# Side-chain replacements in a nanobody against YtxJ

Target, the bacillithiol system redox-active protein YtxJ from Bacillaceae: MNKLESVDQLKNLYEQTSTYVLFKNSLTCPVSQEAYREMEKFVQAHPDVPLYYLNVQELREGSNDVAETFNIKHESPQAFVIADGNVTWNASHWNVTKKNVEKALAE

Starting nanobody (VHH): DVQLVESGGGVVQPGGSLRLSCVASGYTVSTYWSGWYRQAPGKEREKVAHILPSGRAFYADSAKGRFTISRDESKNTVYLQMNSLRPEDTAAYYCRANEPGTRTSYWGQGTLVTVSS

Computed backbone of the complex, before any changes:
Amino acid sequence: MNKLESVDQLKNLYEQTSTYVLFKNSLTCPVSQEAYREMEKFVQAHPDVPLYYLNVQELREGSNDVAETFNIKHESPQAFVIADGNVTWNASHWNVTKKNVEKALAE
Amino acid sequence: DVQLVESGGGVVQPGGSLRLSCVASGYTVSTYWSGWYRQAPGKEREKVAHILPSGRAFYADSAKGRFTISRDESKNTVYLQMNSLRPEDTAAYYCRANEPGTRTSYWGQGTLVTVSS
Repeated sequence: MNKLESVDQLKNLYEQTSTYVLFKNSLTCPVSQEAYREMEKFVQAHPDVPLYYLNVQELREGSNDVAETFNIKHESPQAFVIADGNVTWNASHWNVTKKNVEKALAE
Repeated sequence: DVQLVESGGGVVQPGGSLRLSCVASGYTVSTYWSGWYRQAPGKEREKVAHILPSGRAFYADSAKGRFTISRDESKNTVYLQMNSLRPEDTAAYYCRANEPGTRTSYWGQGTLVTVSS
């Protein structure tokens, strides 16, 4: 998984035209710990699909920028499938799973 | 129900300009992802530009510096201003809108742009 450490890194990511996964993680939430494990499993199974994550507590401005940029309410944990700048799927909490990301990518 | 209606296409000489309009109904243009695509004869449909709900715009390499996507919320309309038109810009142009966070897409019927000498 590729960690986003600045808002600038996040904004550069928005320019990407290929498909990627964006994951908002919370460092203090058991639901988010499980979601993090699910996303690690996804990356191991699908090394050709880039996954980027941020920790909400460490990059609050970036977390808010995602919600404003795409007009999607902030949640954590939360995952997005983004293709050509368009969010084609998002999910929160217990729905952030390897299986659900795989389904979203398959169309 | 969502509908998108394109207009503004026509025949222009190389170097000319056109402004395409996409009037939306059933949603507010600033709440959705909006994009312009084109399809030339014998080619696959390609994205030319898109505008995010935030208002940030992105362009294909073929369009950068020549085309501008914008929107007017009072008219619920998305625009594509096309300047310095070339024969290779000849295509049917389509407006697309996506509901954020879903796979739901809406397309207009298209407007024809012909750039010919």

The site on YtxJ combined helical surfaces around Tyr14 and Phe70 with a loop and strand running from Asp84 to Asn90. The nanobody's CDR2 lay against the helices, its CDR3 formed backbone hydrogen bonds with the strand, and its framework Lys47 made a salt bridge with target Asp84. Residues are numbered sequentially along each chain, not by an antibody scheme.

All structures and binding effects described here were predicted by computation, not measured. Each design was built on and compared with the baseline, the best design up to that point.

## Phe58 to Tyr and Pro100 to Ile

Replacing Phe58 with Tyr and Pro100 with Ile put the design behind in the prediction. Both positions kept their target partners, Tyr14 and Glu15 for residue 58 and Ile72 for residue 100. Binder Arg56, however, traded its salt bridge with target Glu15 for bonds to Asp65 and Thr69, and came near the target's positively charged Lys11. That rearrangement may have been costly, but could not be assigned to either replacement.

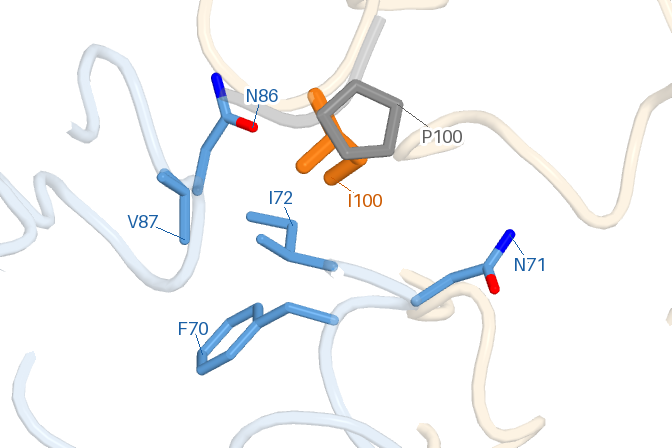
Pro100 to Ile, with the old side chain in gray, the new one in orange, and target residues including Ile72, Asn86 and Val87 in blue. In every panel, a dashed line is a polar contact in that particular model; the discussion ignores those that don't recur across predictions.

## Gly101 to Leu

With Gly101 changed to Leu in CDR3, the design came out behind. Glycine had formed a backbone hydrogen bond with target Val87, whereas leucine only grazed that strand and Ile72. In CDR2, Pro53 also lost its packing against target Phe70 and Asn71. The added bulk may have shifted the nanobody, at a cost that new polar contacts elsewhere did not repay.

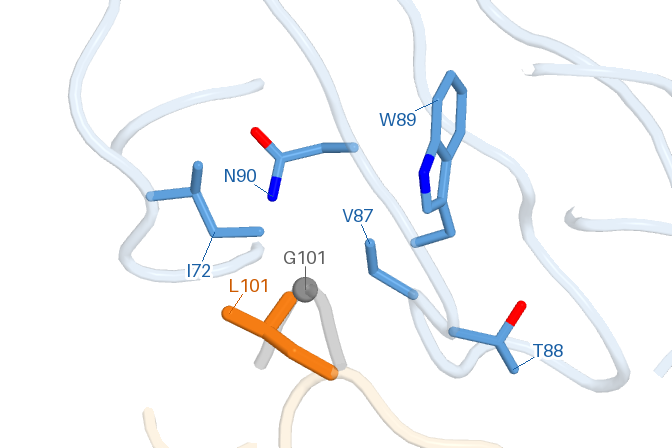
Gly101 to Leu beside target Ile72, Val87, Thr88 and Asn90.

## Gly101 to Ile and Arg103 to Tyr

Changing Gly101 to Ile and Arg103 to Tyr left the design far behind in the prediction. The original residues had paired with the backbone of target Val87 and Thr88, and the arginine had formed a salt bridge with target Glu107. Tyrosine could not supply that charge, but without a reliable model of the complex, the new contacts were unknown.

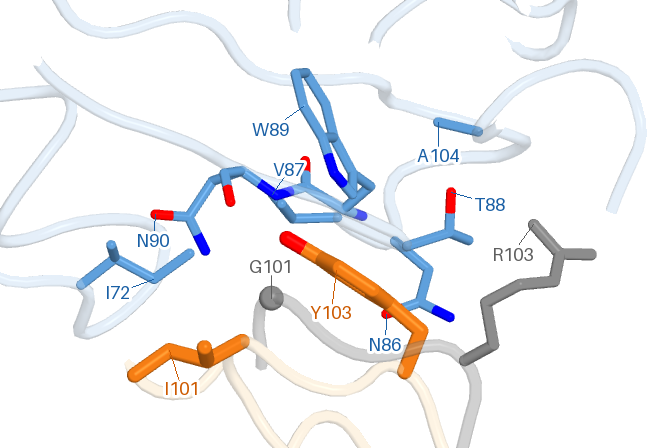
Gly101 to Ile and Arg103 to Tyr, overlaid on the baseline pose near target Val87, Thr88 and Ala104.

## Phe58 to Val

Phe58 to Val came out ahead in the prediction and became the baseline. The phenyl ring had rested on target Tyr14 and Glu15, while the smaller valine touched only Glu15. Binder Arg56 now packed against target Tyr14, and binder Leu52 and Pro53 against target Thr69. Removing the ring may have let the rest of CDR2 settle onto the helices.

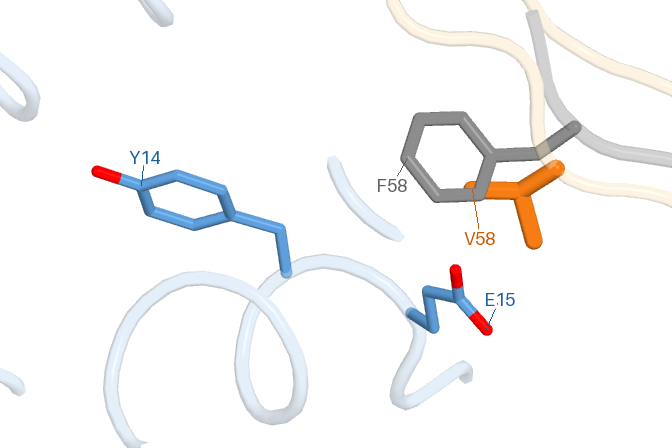
Phe58 to Val beside target Tyr14 and Glu15.

## Ser54 to Asn

The design carrying Ser54 to Asn finished about level with the baseline and was not kept. Asparagine preserved serine's packing and backbone hydrogen bond with target Thr69 and added a further hydrogen bond to it. Such a bond may bring little net benefit when both partners must give up bonds to water.

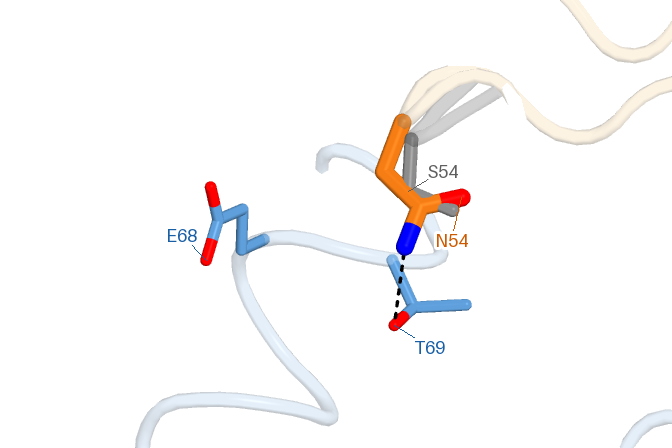
Ser54 to Asn next to target Glu68 and Thr69.

## Ser54 to Leu and Gly101 to Ser

Together, Ser54 to Leu and Gly101 to Ser came out far behind. The original residues had made backbone hydrogen bonds with target Thr69 and Val87, respectively, and the new design could not be placed with confidence. Either anchor, or both, might have been disturbed.

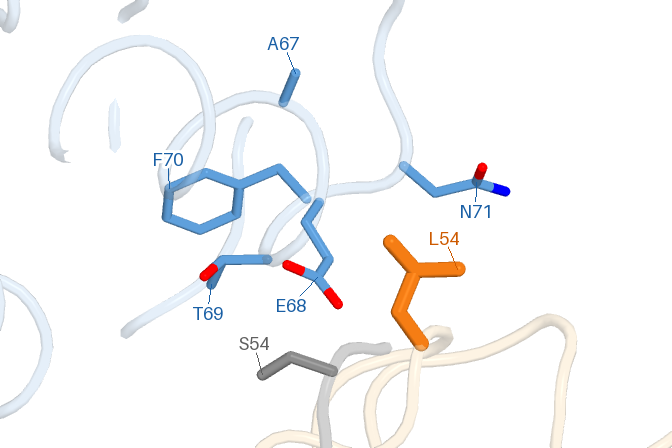
Ser54 to Leu with target residues Ala67 through Asn71.

## Ser54 to Tyr and Gly101 to Asp

The prediction put Ser54 to Tyr with Gly101 to Asp far behind the baseline. This pair introduced a large ring where the binder had met target Thr69, and a negative charge where it had met target Val87. No dependable binding geometry emerged to show which mattered more.

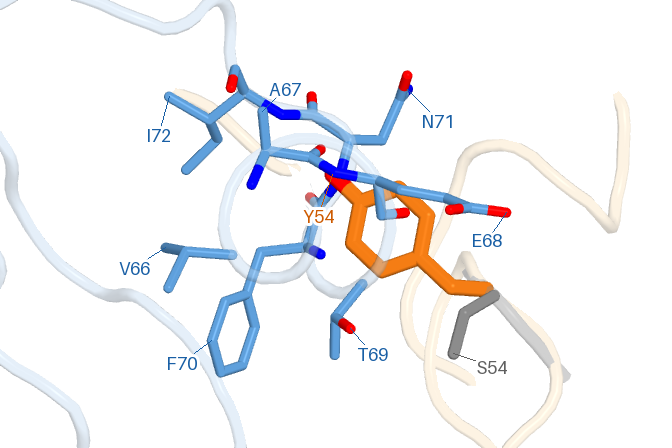
Ser54 to Tyr, superimposed on the baseline pose near target Glu68, Thr69 and Phe70.

## Gly101 to Met

On its own, Gly101 to Met came out far behind in the prediction. Glycine had hydrogen-bonded to the backbone of target Val87, but the methionine design had no well-defined position on the target. Along with the leucine result, this suggested that CDR3 needed glycine's small size or backbone freedom to lie comfortably against the strand.

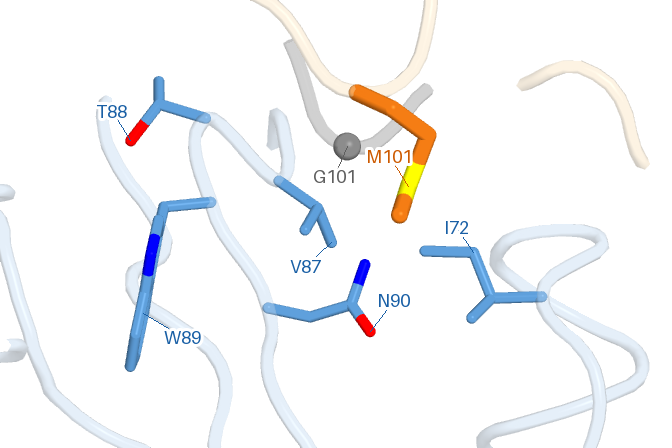
Gly101 to Met with target Ile72 and Val87 through Asn90.

## Leu52 to Phe and Arg56 to Tyr

Replacing Leu52 with Phe and Arg56 with Tyr moved the design ahead in the prediction, and both joined Val58 in the baseline. Leucine had contacted target Thr69 and Phe70; phenylalanine kept these and also reached Tyr14 and Gly85. Arginine had formed a salt bridge with target Glu15 but sat near the like charge of Lys11. Tyrosine instead hydrogen-bonded to Glu15 and packed against Lys11 and Tyr14.

Broader aromatic packing and relief of charge repulsion plausibly outweighed the loss of the backbone bond between binder Ser54 and target Thr69. The share due to each replacement was not isolated.

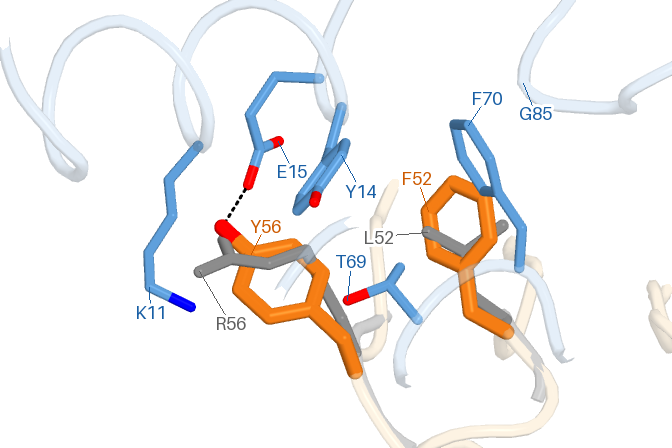
Leu52 to Phe and Arg56 to Tyr among target Lys11, Tyr14, Glu15, Thr69, Phe70 and Gly85.

## Tyr32 to Trp and Thr102 to Ser

Tyr32 to Trp combined with Thr102 to Ser came out ahead, and both were carried forward. Neither aromatic residue at CDR1 position 32 touched the target consistently. In CDR3, threonine's backbone hydrogen bond with target Val87 gave way to only glancing contact by serine, while framework Tyr37 gained a hydrogen bond to target Asp84. Contacts at the replaced positions did not explain the gain.

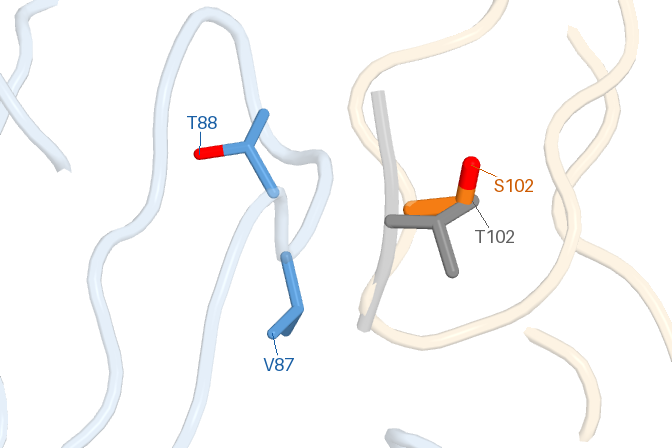
Thr102 to Ser beside target Val87 and Thr88.

## Trp33 to Arg and His50 to Ile

With Trp33 changed to Arg and His50 to Ile, the design fell far behind in the prediction. Tryptophan had packed against target Gly85 and Asn86. Arginine kept the hydrogen bond to the Gly85 backbone and bonded to that of Asp84, but no longer covered Asn86. Isoleucine lost histidine's faint target contacts.

Binder Lys47 and Phe52 also lost contacts with target Asp84 and Gly85, respectively. This suggested a poorer fit around the target loop, though either replacement could have caused it.

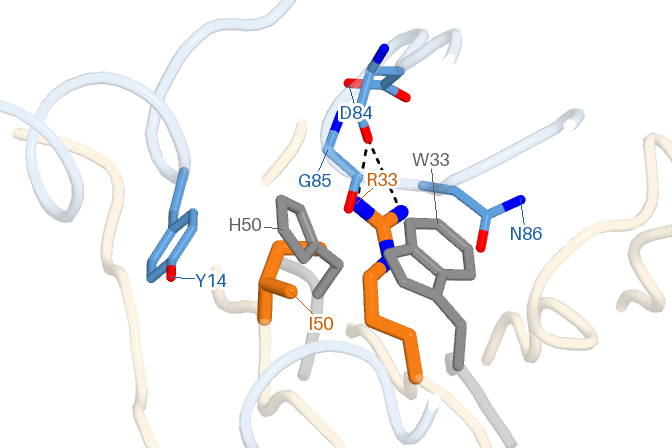
Trp33 to Arg and His50 to Ile near target Tyr14, Asp84, Gly85 and Asn86.

## Gly101 to Trp and Arg103 to His

The pairing of Gly101 to Trp and Arg103 to His ended far behind the baseline. Tryptophan lost glycine's backbone bond with target Val87 and merely brushed Asn71. Histidine lay against target Thr88 and Trp89 instead of Glu107. Packing also disappeared between binder Pro100 and target Ile72, and between binder Tyr56 and target Lys11, consistent with a disturbance spreading beyond CDR3.

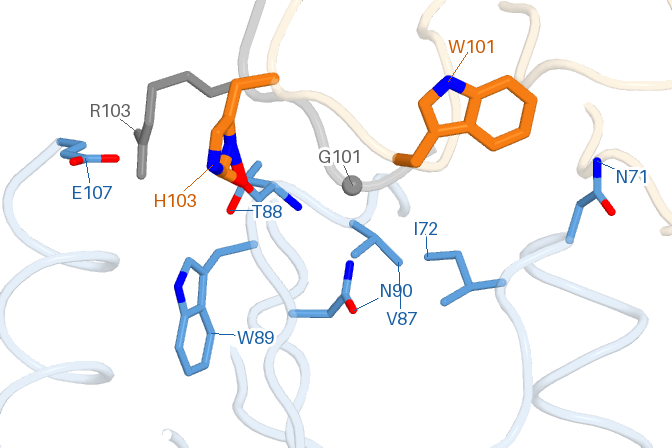
Gly101 to Trp and Arg103 to His with target Asn71, Val87, Thr88, Trp89 and Glu107.

## Ser54 to Tyr and Arg96 to Leu

Ser54 to Tyr with Arg96 to Leu came out far behind in the prediction. In the baseline, serine had rested against target Glu68 and Thr69, and the CDR3 arginine had formed a salt bridge with target Asp84. Losing that charge pair or crowding the helix could each have been responsible, but the modelled complex was too uncertain to distinguish them.

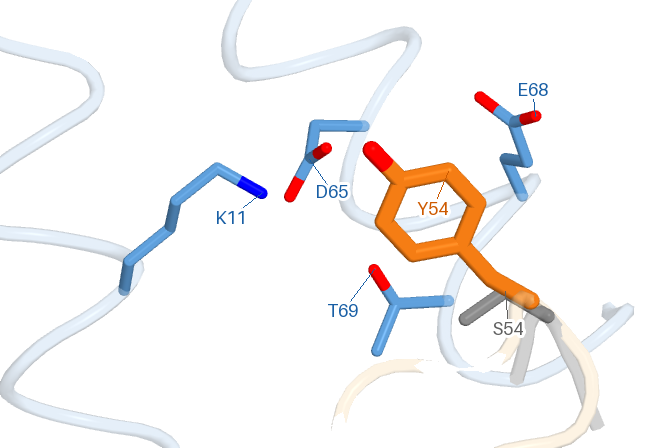
Ser54 to Tyr near target Lys11, Asp65, Glu68 and Thr69.

## Phe52 to Gln and Pro100 to Phe

Changing Phe52 to Gln and Pro100 to Phe put the design far behind, with no trustworthy placement on the target. A polar side chain replaced the ring that had spanned target Tyr14, Thr69, Phe70 and Gly85, and a bulky one replaced the proline against target Ile72. Lost nonpolar packing and an altered CDR3 shape were both possible causes.

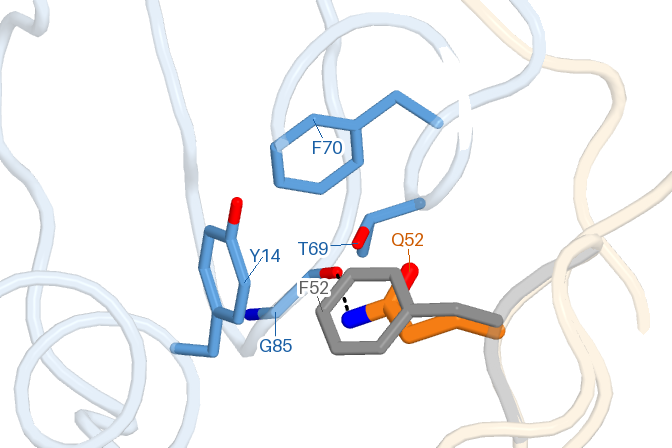
Phe52 to Gln among target Tyr14, Thr69, Phe70 and Gly85.

## Ser54 to Asn on the updated baseline

Ser54 to Asn again came out about even in the prediction, leaving the baseline unchanged. Like serine, asparagine packed against target Glu68 and Thr69, and its added hydrogen bond to Thr69 brought no clear advantage.

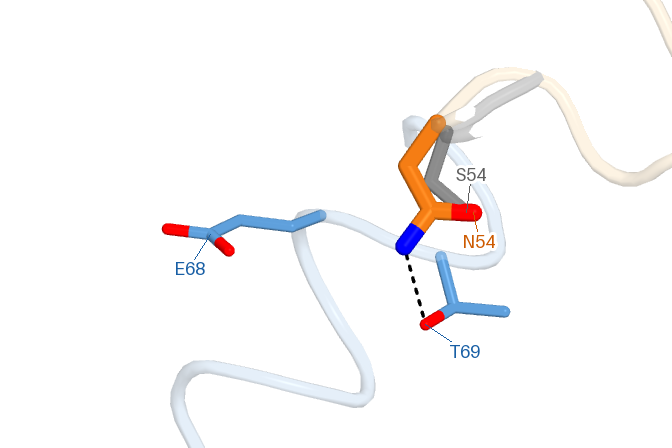
Ser54 to Asn alongside target Glu68 and Thr69.

## Phe52 to Leu and Ala57 to Ser

Returning Phe52 to Leu while changing Ala57 to Ser left the design behind in the prediction. Leucine retained contact with target Thr69, Phe70 and Gly85 but did not reach Tyr14, while residue 57 only skimmed target Glu15 in either form. Binder Trp33, Lys47 and Tyr56 also lost contacts, although Ser54 regained its backbone bond to target Thr69. The pattern was consistent with a useful role for the ring at position 52, without excluding an effect of Ser57.

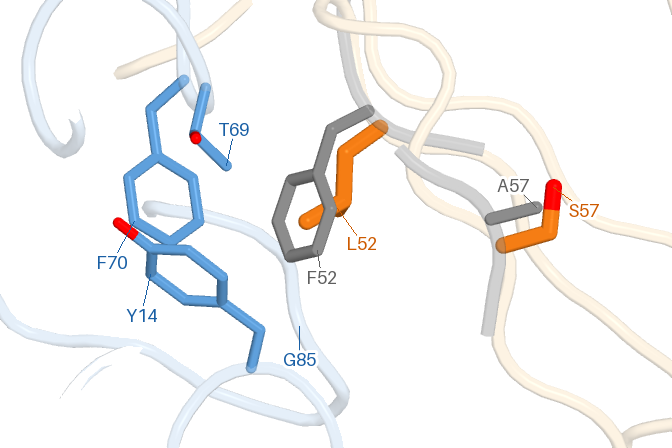
Phe52 to Leu and Ala57 to Ser with target Tyr14, Thr69, Phe70 and Gly85.

## Tyr56 to Phe and Gly101 to Thr

The design with Tyr56 to Phe and Gly101 to Thr came out far behind. Phenylalanine still packed against target Lys11 and Tyr14 but, lacking the hydroxyl, lost the hydrogen bond to Glu15. Threonine kept the backbone bond with target Val87 and added contact with Ile72, so preserving that bond was not sufficient. The missing hydroxyl, strain in CDR3, or both may have accounted for the drop.

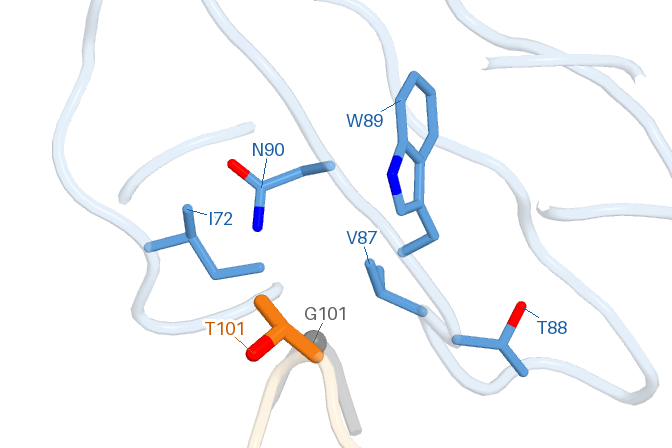
Gly101 to Thr near target Ile72 and Val87 through Asn90.

## The final design

The best design carried Tyr32 to Trp, Leu52 to Phe, Arg56 to Tyr, Phe58 to Val and Thr102 to Ser. It came out far ahead of the starting nanobody in the prediction, with a confidently modelled interface.

Final sequence: DVQLVESGGGVVQPGGSLRLSCVASGYTVSTWWSGWYRQAPGKEREKVAHIFPSGYAVYADSAKGRFTISRDESKNTVYLQMNSLRPEDTAAYYCRANEPGSRTSYWGQGTLVTVSS

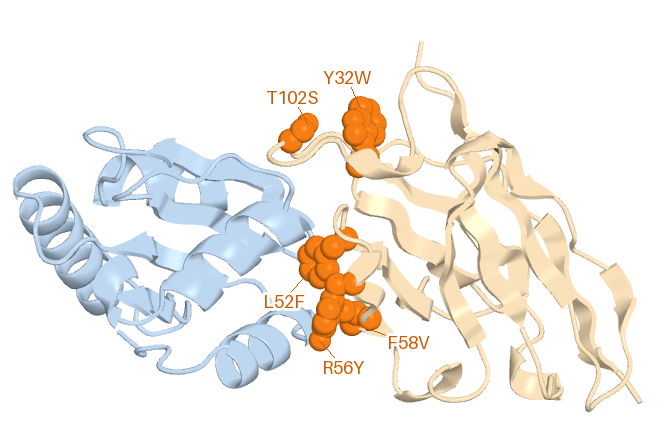
The final complex, with the target in pale blue, the nanobody in pale orange, and side chains that differ from the start as orange spheres.

## What the predictions favored against YtxJ

On the helical side, the predictions favored aromatic residues at binder positions 52 and 56. Phe52 bridged target Tyr14 and Phe70, and uncharged Tyr56 lay against target Lys11 while hydrogen-bonding to Glu15. Position 58 did better with compact valine than with phenylalanine, and small, polar serine or asparagine served about equally at 54.

Around the target loop, the favored design surrounded Asp84 with binder Lys47, Arg96 and Tyr37, and covered target Gly85 and Asn86 with binder Trp33. In CDR3, it kept Pro100 against target Ile72, Gly101 against Val87 and Arg103 against Glu107. Binder Trp32 and Ser102 helped as a pair, for no evident reason.

The clearest change to avoid was replacing Gly101: every design that did so came out behind, including those with leucine or methionine alone. Designs with leucine or tyrosine at 54, or without Trp33, Arg96, Pro100 or Arg103, also fell behind, but those cautions were less certain because each change came with a second replacement.